# Designing a minibinder for an FkbM family methyltransferase

The binder covers a largely helical surface near the N-terminus of an FkbM family methyltransferase from Anaerobiospirillum, where hydrophobic side chains lie among polar and charged ones. It is a 69-residue minibinder that lays two helices against this surface.

Target sequence: MSVLDSLNFAEKVLQIALHTNSSKFVTHKNKLEIVMSWLCDEQSKVHFQNELSYLMLKTINRELADQVSPFTKEQWDTEIVARWDEFVKSPQCPKMACKEEELGYLATMLMTTYVAEQYRYGDLVKVNKGDVFIDCGACFGDTALWAYHNGASKVYSFEPSPYNYQVLVENFKANGHDTATAINLAVGDKECKIPFAAAPGMAGASYATADGNIEVDCIVLDDWIEKNKIKPDFLKYDIEGAELEALKGSVKTIQKYRPRMCVCLYHKIEHMWELPIFIKSINPDYEFYCRKNSYHNEFVLYCVDRSATTKAKK

Starting binder: MLSRGEKFIVRILSRALQRILKKVEKAESEGDVKKFKKFLRFAEMVLEALVAFLEQVEENEKEERRRRR

A model of the two together, with the target as the first chain:
Amino acid sequence: MSVLDSLNFAEKVLQIALHTNSSKFVTHKNKLEIVMSWLCDEQSKVHFQNELSYLMLKTINRELADQVSPFTKEQWDTEIVARWDEFVKSPQCPKMACKEEELGYLATMLMTTYVAEQYRYGDLVKVNKGDVFIDCGACFGDTALWAYHNGASKVYSFEPSPYNYQVLVENFKANGHDTATAINLAVGDKECKIPFAAAPGMAGASYATADGNIEVDCIVLDDWIEKNKIKPDFLKYDIEGAELEALKGSVKTIQKYRPRMCVCLYHKIEHMWELPIFIKSINPDYEFYCRKNSYHNEFVLYCVDRSATTKAKK
Amino acid sequence: MLSRGEKFIVRILSRALQRILKKVEKAESEGDVKKFKKFLRFAEMVLEALVAFLEQVEENEKEERRRRR
């Protein structure tokens, strides 16, 4: 090993130690500690802690990080994939269509939403019979169909991608649901047009970006909820990095209705602290839980406000 | 002296190390030399990350003292 190779290795170790994930976690360590203190059970604390170690060590060595992940490939194979055949044969399996090249993506989506139940946290955060459910980031409609299966009375699904929206509408029709509740809009913090990266085959990878190849319309959820006189019981945010903007547009709705919420924390590193802190600032009575639902991503924050029921009885 | 937030980071990395060391122990008991070496290397990587963090803490303290003087 030459002196140049030794210097190169030392530089790589320093670069890994100062990599953006680790550097951001070090910079915001007090905020991460505060978020962890708000988690209401030991399972959530373990998942949050192990997810942080996974994300920090991933920048050093991915195989090492996989060893400390809160949800492993082995767990995915034995707990989720192993139940796939039973699920497909069950009455729970929705009628969903997609292109042949998208079948693997669809299978992963259904495993995560229906088998892992990524938007359910025990009996604390779940779809209740009669719920009005707001589905931000509907993609092909798997979440909406899952919500209807679990007893939702109405699901309003927001999907900005024209291609995904077309598939969403077709899947609503195939399952006998009102297509007027499939809405071709993005949800954010202001009414505007936004650049959007979308193409055939970009399904779950479609997102808002300055370098987007199309424009999509964006609305503020508070305004849309008030205009349509909707009383939501459950909000889901899975919008490829636009979660904070959507939450900023949801403040009045969240404060007024105190809905159960599922919020994806994994699209941006900052979301591990920014989203819980923001949500807590607009409703400090929310109880927080979290769980990693897949061996790759799918780290979800679960929010429930049980004090709203107590206050109503007074 | 480590701040509360610095202790939090140390705890994150220390618990990751503990989990890796359990895998080292299992590989030893099974006599699996390949796994033993692999997990030992992983433990070294976690230790290097922890040491690098602690060196950053010390450097920040030195910089604070220079700015206060």

All structures and outcomes here are computed, with the effect of each replacement inferred from a predicted complex rather than measured. Each variant is built on and compared with the baseline, the best design up to that point. Replacements are always in the binder.

## 1. Position 8

Is predicted binding gained or reduced with F to Q at position 8?

Reduced, by a large margin. In the baseline, F8 on the binder's first helix rests against the target's L32, E33, M36 and L52. With glutamine, no reliable complex is predicted. A polar amide is probably a poor partner for this mostly hydrophobic patch.

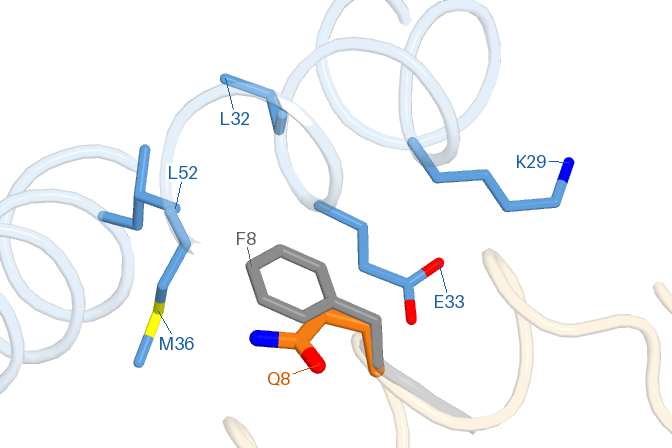
F to Q at position 8, overlaid on the baseline's pose, with the old side chain gray, the new one orange and target residues, including L32, E33, M36 and L52, blue. Only one of the repeated predictions is pictured each time, with dashes for its possible hydrogen bonds; some don't hold up in repeat predictions, and the text doesn't count them.

## 2. Position 42

Does F to M at position 42 raise predicted binding?

It doesn't; it lowers it sharply. On the second helix, methionine meets the same target residues as phenylalanine: E63, L64 and Q67. Elsewhere, binder I12 gains a backbone hydrogen bond with target S53, while binder V46 loses target L57. These shifts hardly explain so large a drop, though a broad, rigid ring may support the packing better than a flexible chain.

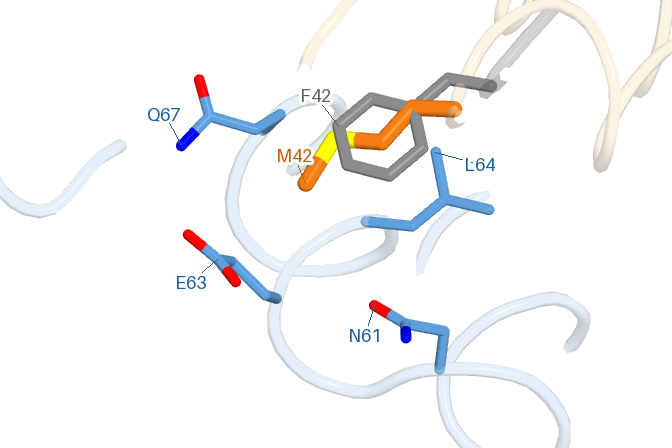
F to M at position 42, beside target E63, L64 and Q67.

## 3. Position 60

Is it correct to say that N to E at position 60 outperforms the baseline in predicted binding?

Correct, and this variant becomes the baseline. Neither side chain at this second-helix position makes lasting contact with the target, and binder R15 loses its hydrogen bond to target Q49, so the contacts don't explain the gain. Glutamate favors helices more than asparagine does and may steady the binder.

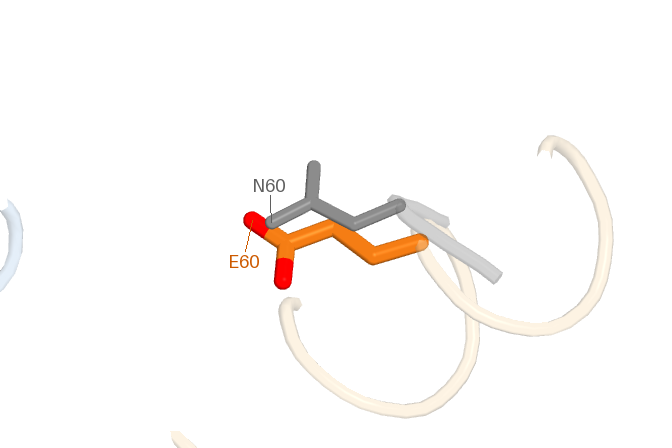
N to E at position 60, with no target residue near enough to draw.

## 4. Position 16

Does A to L at position 16 leave predicted binding unchanged?

No, it falls steeply. The first helix's A16 sits in light contact with target S53, L57 and V68, and with leucine the binder has no dependable placement. The likely reason is crowding: a methyl group fits where a larger side chain could push the helix away.

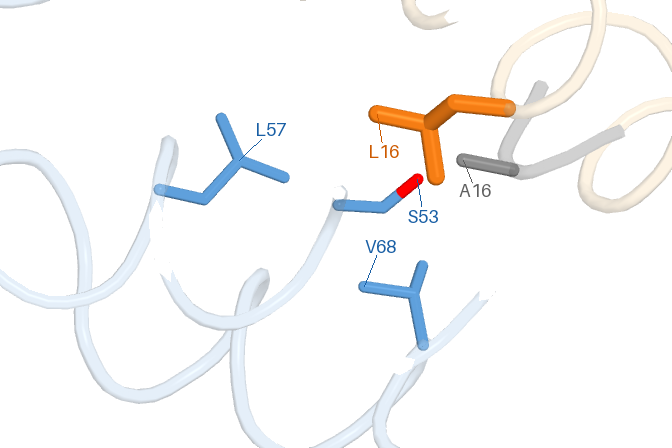
A to L at position 16, near target S53, L57 and V68.

## 5. Position 8

Would dropping F to H at position 8 mean missing a better predicted binder?

No, drop it; predicted binding declines greatly. Histidine keeps an aromatic ring where phenylalanine meets target L32, E33, M36 and L52, yet the modelled pose becomes uncertain, as with glutamine. This suggests that a polar ring cannot stand in for a hydrophobic side chain here.

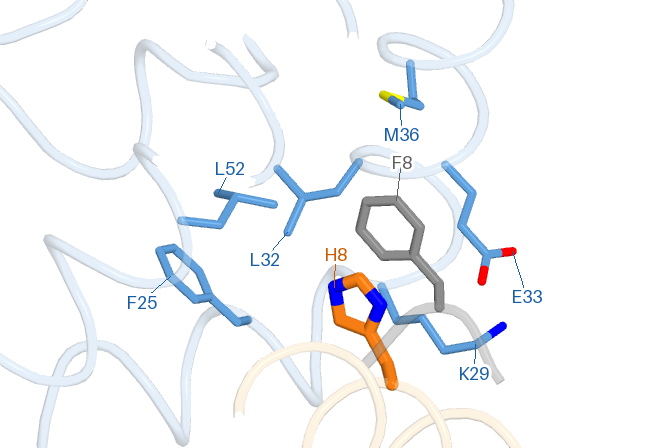
F to H at position 8, among target residues including L32, E33, M36 and L52.

## 6. Positions 11, 12 and 53

Is predicted binding gained or reduced with R to Y at position 11, I to R at position 12 and F to V at position 53?

Greatly reduced. In the baseline, binder R11 grazes target Q49, binder I12 nestles against Q49, L52 and S53, and binder F53 leans on V26. The variant yields no trustworthy pose. Burying a charge at position 12 or shrinking position 53 could each be costly, but the three effects cannot be separated.

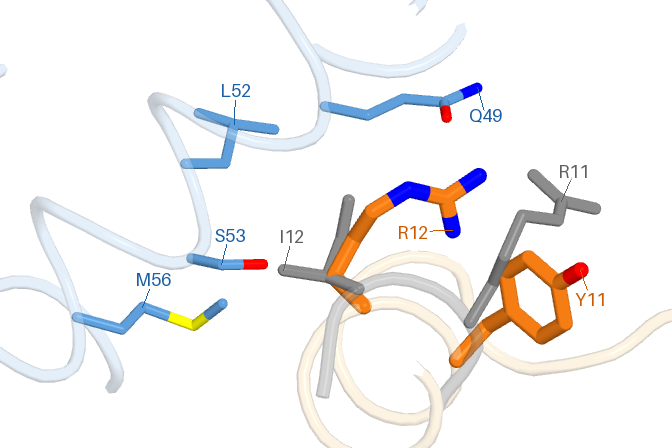
I to R at position 12 and R to Y at position 11, near target Q49, L52, S53 and M56.

## 7. Position 49

Does A to V at position 49 raise predicted binding?

It does, and the replacement is carried forward. Alanine on the second helix only brushes target I16 and I60, whereas valine packs against V13 and I60. Binder M45 and E48 also gain contact with target F9, and binder R19 with N50. Two extra methyl groups appear to fill spare hydrophobic space.

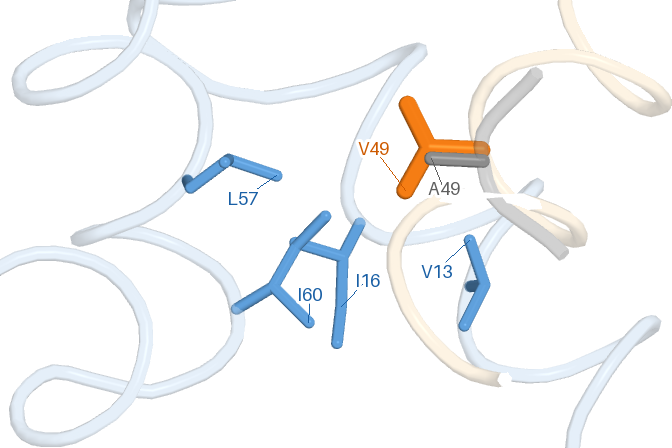
A to V at position 49, among target V13, I16, L57 and I60.

## 8. Positions 19, 39 and 45

Is it correct to say that a variant with R to K at position 19, F to Y at position 39 and M to I at position 45 outperforms the baseline in predicted binding?

Incorrect; it is about on par, so the baseline stays. Binder K19 loses arginine's contact with target N50 but still touches V68 and hydrogen bonds to the backbone of V68 and S69. Binder Y39 keeps target Q67, and binder I45 keeps F9, N61 and L64. These conservative replacements seem to do much the same jobs, though opposing effects could cancel.

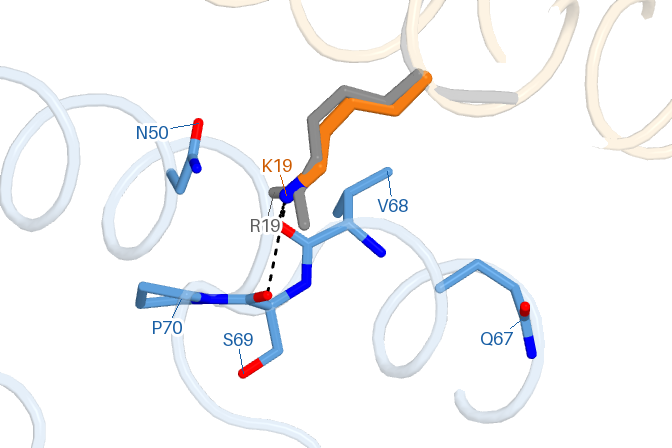
R to K at position 19, near target N50, V68 and S69.

## 9. Position 20

Does I to M at position 20 leave predicted binding unchanged?

No, it drops a long way. The first helix's I20 contacts target L64, Q67 and V68, and methionine loses V68. Binder R19 gains a hydrogen bond to the backbone of target Q67 but leaves N50, and binder K23 stops packing against Q67. Isoleucine's branched shape probably fits this hollow better.

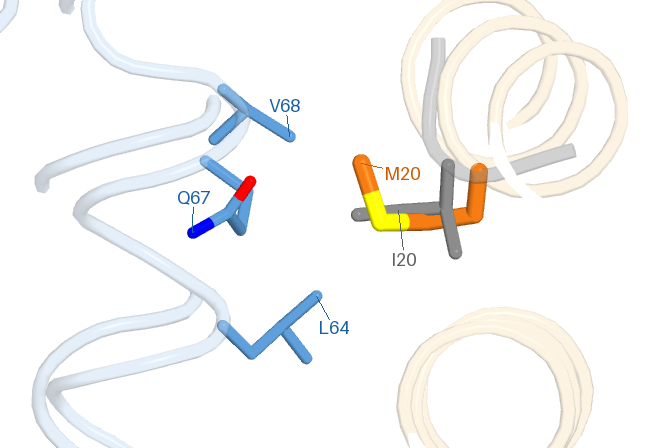
I to M at position 20, beside target L64, Q67 and V68.

## 10. Positions 8, 12 and 45

Would dropping the variant with F to L at position 8, I to V at position 12 and M to I at position 45 mean missing a better predicted binder?

Yes, keep it; it is predicted to bind better, and all three replacements enter the baseline. Binder L8 retains target L32 and E33 but gives up M36 and L52. Binder V12 adds target Q49 to L52 and S53, while binder I45 keeps L64 and loses F9 and N61. Binder R4 also loses a salt bridge with target E33, and binder R19 its contact with N50.

Mostly lost contacts don't explain a gain, and no single replacement can take the credit. Still, leucine is tolerated in this combination, which fits a need for hydrophobicity at position 8.

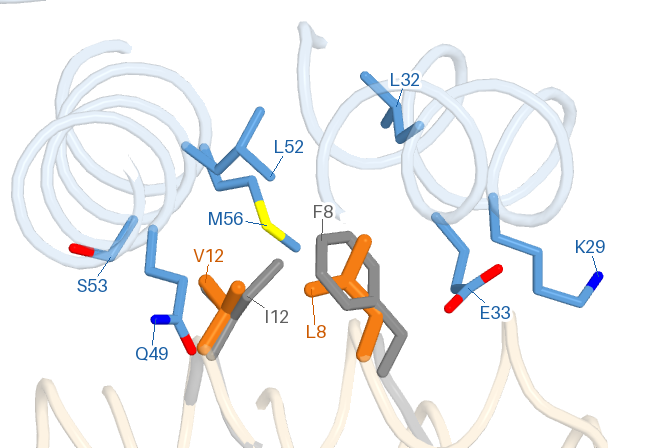
F to L at position 8 and I to V at position 12, near target L32, E33, Q49, L52 and S53.

## 11. Position 56

Is predicted binding gained or reduced with Q to Y at position 56?

Neither; it is about the same, and the baseline stands. Glutamine on the second helix just reaches target V26, while tyrosine's ring settles against it. Binder G5 gains a backbone hydrogen bond with target N30, but binder V46 loses target L57, so gains and losses may offset each other.

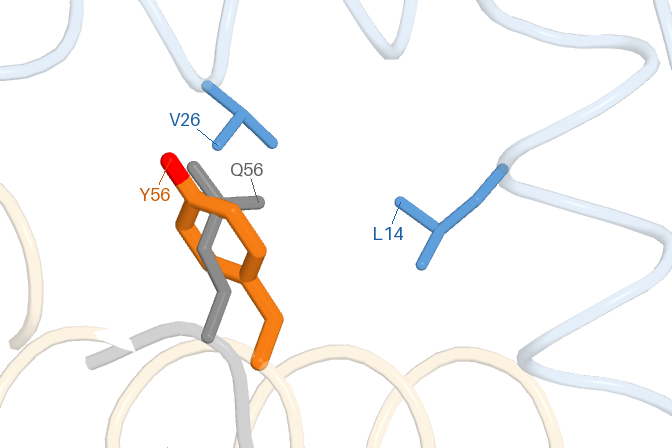
Q to Y at position 56, near target L14 and V26.

## 12. Position 20

Does I to M at position 20 raise predicted binding on the current baseline?

It doesn't; it lowers it. Methionine again keeps target L64 and Q67 and loses V68. Binder R4 gains a salt bridge with target E33, and binder R19 a hydrogen bond to the backbone of Q67, but these apparently don't compensate. The same loss on two baselines strengthens the case for isoleucine.

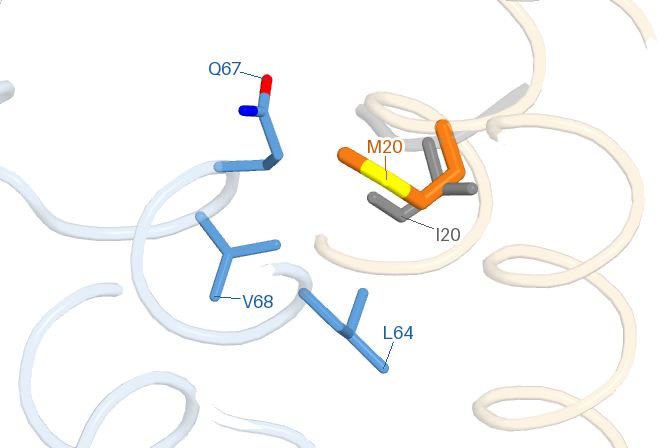
I to M at position 20, with target L64, Q67 and V68.

## 13. Position 5

Is it correct to say that G to N at position 5 outperforms the baseline in predicted binding?

Incorrect; it underperforms badly. Glycine, early in the first helix, lies lightly against target K29, N30 and E33. Asparagine hydrogen bonds to target N30, but binder R4 loses target E33 and binder I9 loses K29. Binder R11 trades its hydrogen bond to target Q49 for a salt bridge with E33. The added side chain may dislodge a helix that glycine lets sit close.

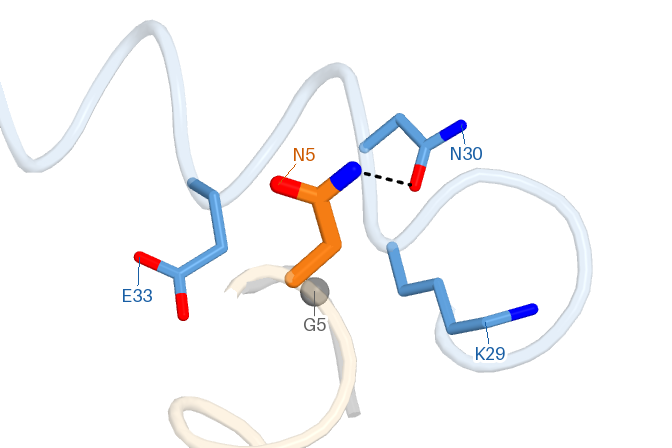
G to N at position 5, near target K29, N30 and E33.

## 14. Position 4

Does R to K at position 4 leave predicted binding unchanged?

Yes, essentially, and arginine stays. Both side chains lie against target E33 from the start of the first helix, although in the variant binder R11 loses its hydrogen bond to target Q49. Either long, positive side chain seems to suit this acidic neighbor.

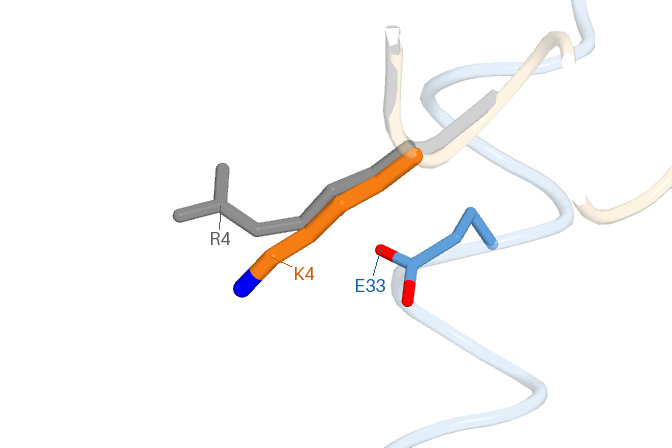
R to K at position 4, beside target E33.

## The resulting design

The best design is variant 10, which carries F to L at position 8, I to V at 12, M to I at 45, A to V at 49 and N to E at 60. It is predicted to bind far better than the starting binder, with a confidently modelled interface.

Final binder: MLSRGEKLIVRVLSRALQRILKKVEKAESEGDVKKFKKFLRFAEIVLEVLVAFLEQVEEEEKEERRRRR

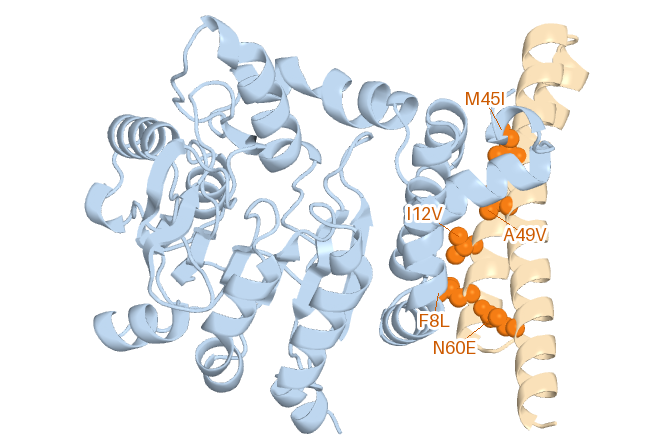
The whole final complex, with the target pale blue, the binder pale orange and side chains that differ from the start as orange spheres.

## What does this target want from a binder?

The predictions favor a closely fitted hydrophobic face. On the binder's first helix, that means leucine or phenylalanine at 8 against target L32, valine or isoleucine at 12 against L52, and isoleucine at 20 against L64 and V68. Positions 5 and 16 do best staying small, as glycine and alanine. On the second helix, the predictions favor phenylalanine at 42 over target L64 and valine at 49 toward V13 and I60, with glutamate at 60 away from the interface.

Around this face, positive side chains at binder positions 4 and 19 meet target E33 and the backbone of V68 and S69, and either arginine or lysine appears acceptable. The predictions disfavor polar residues at 8, added bulk at 5 or 16, methionine at 20 or 42, and new hydrogen bonds that come at the expense of close packing.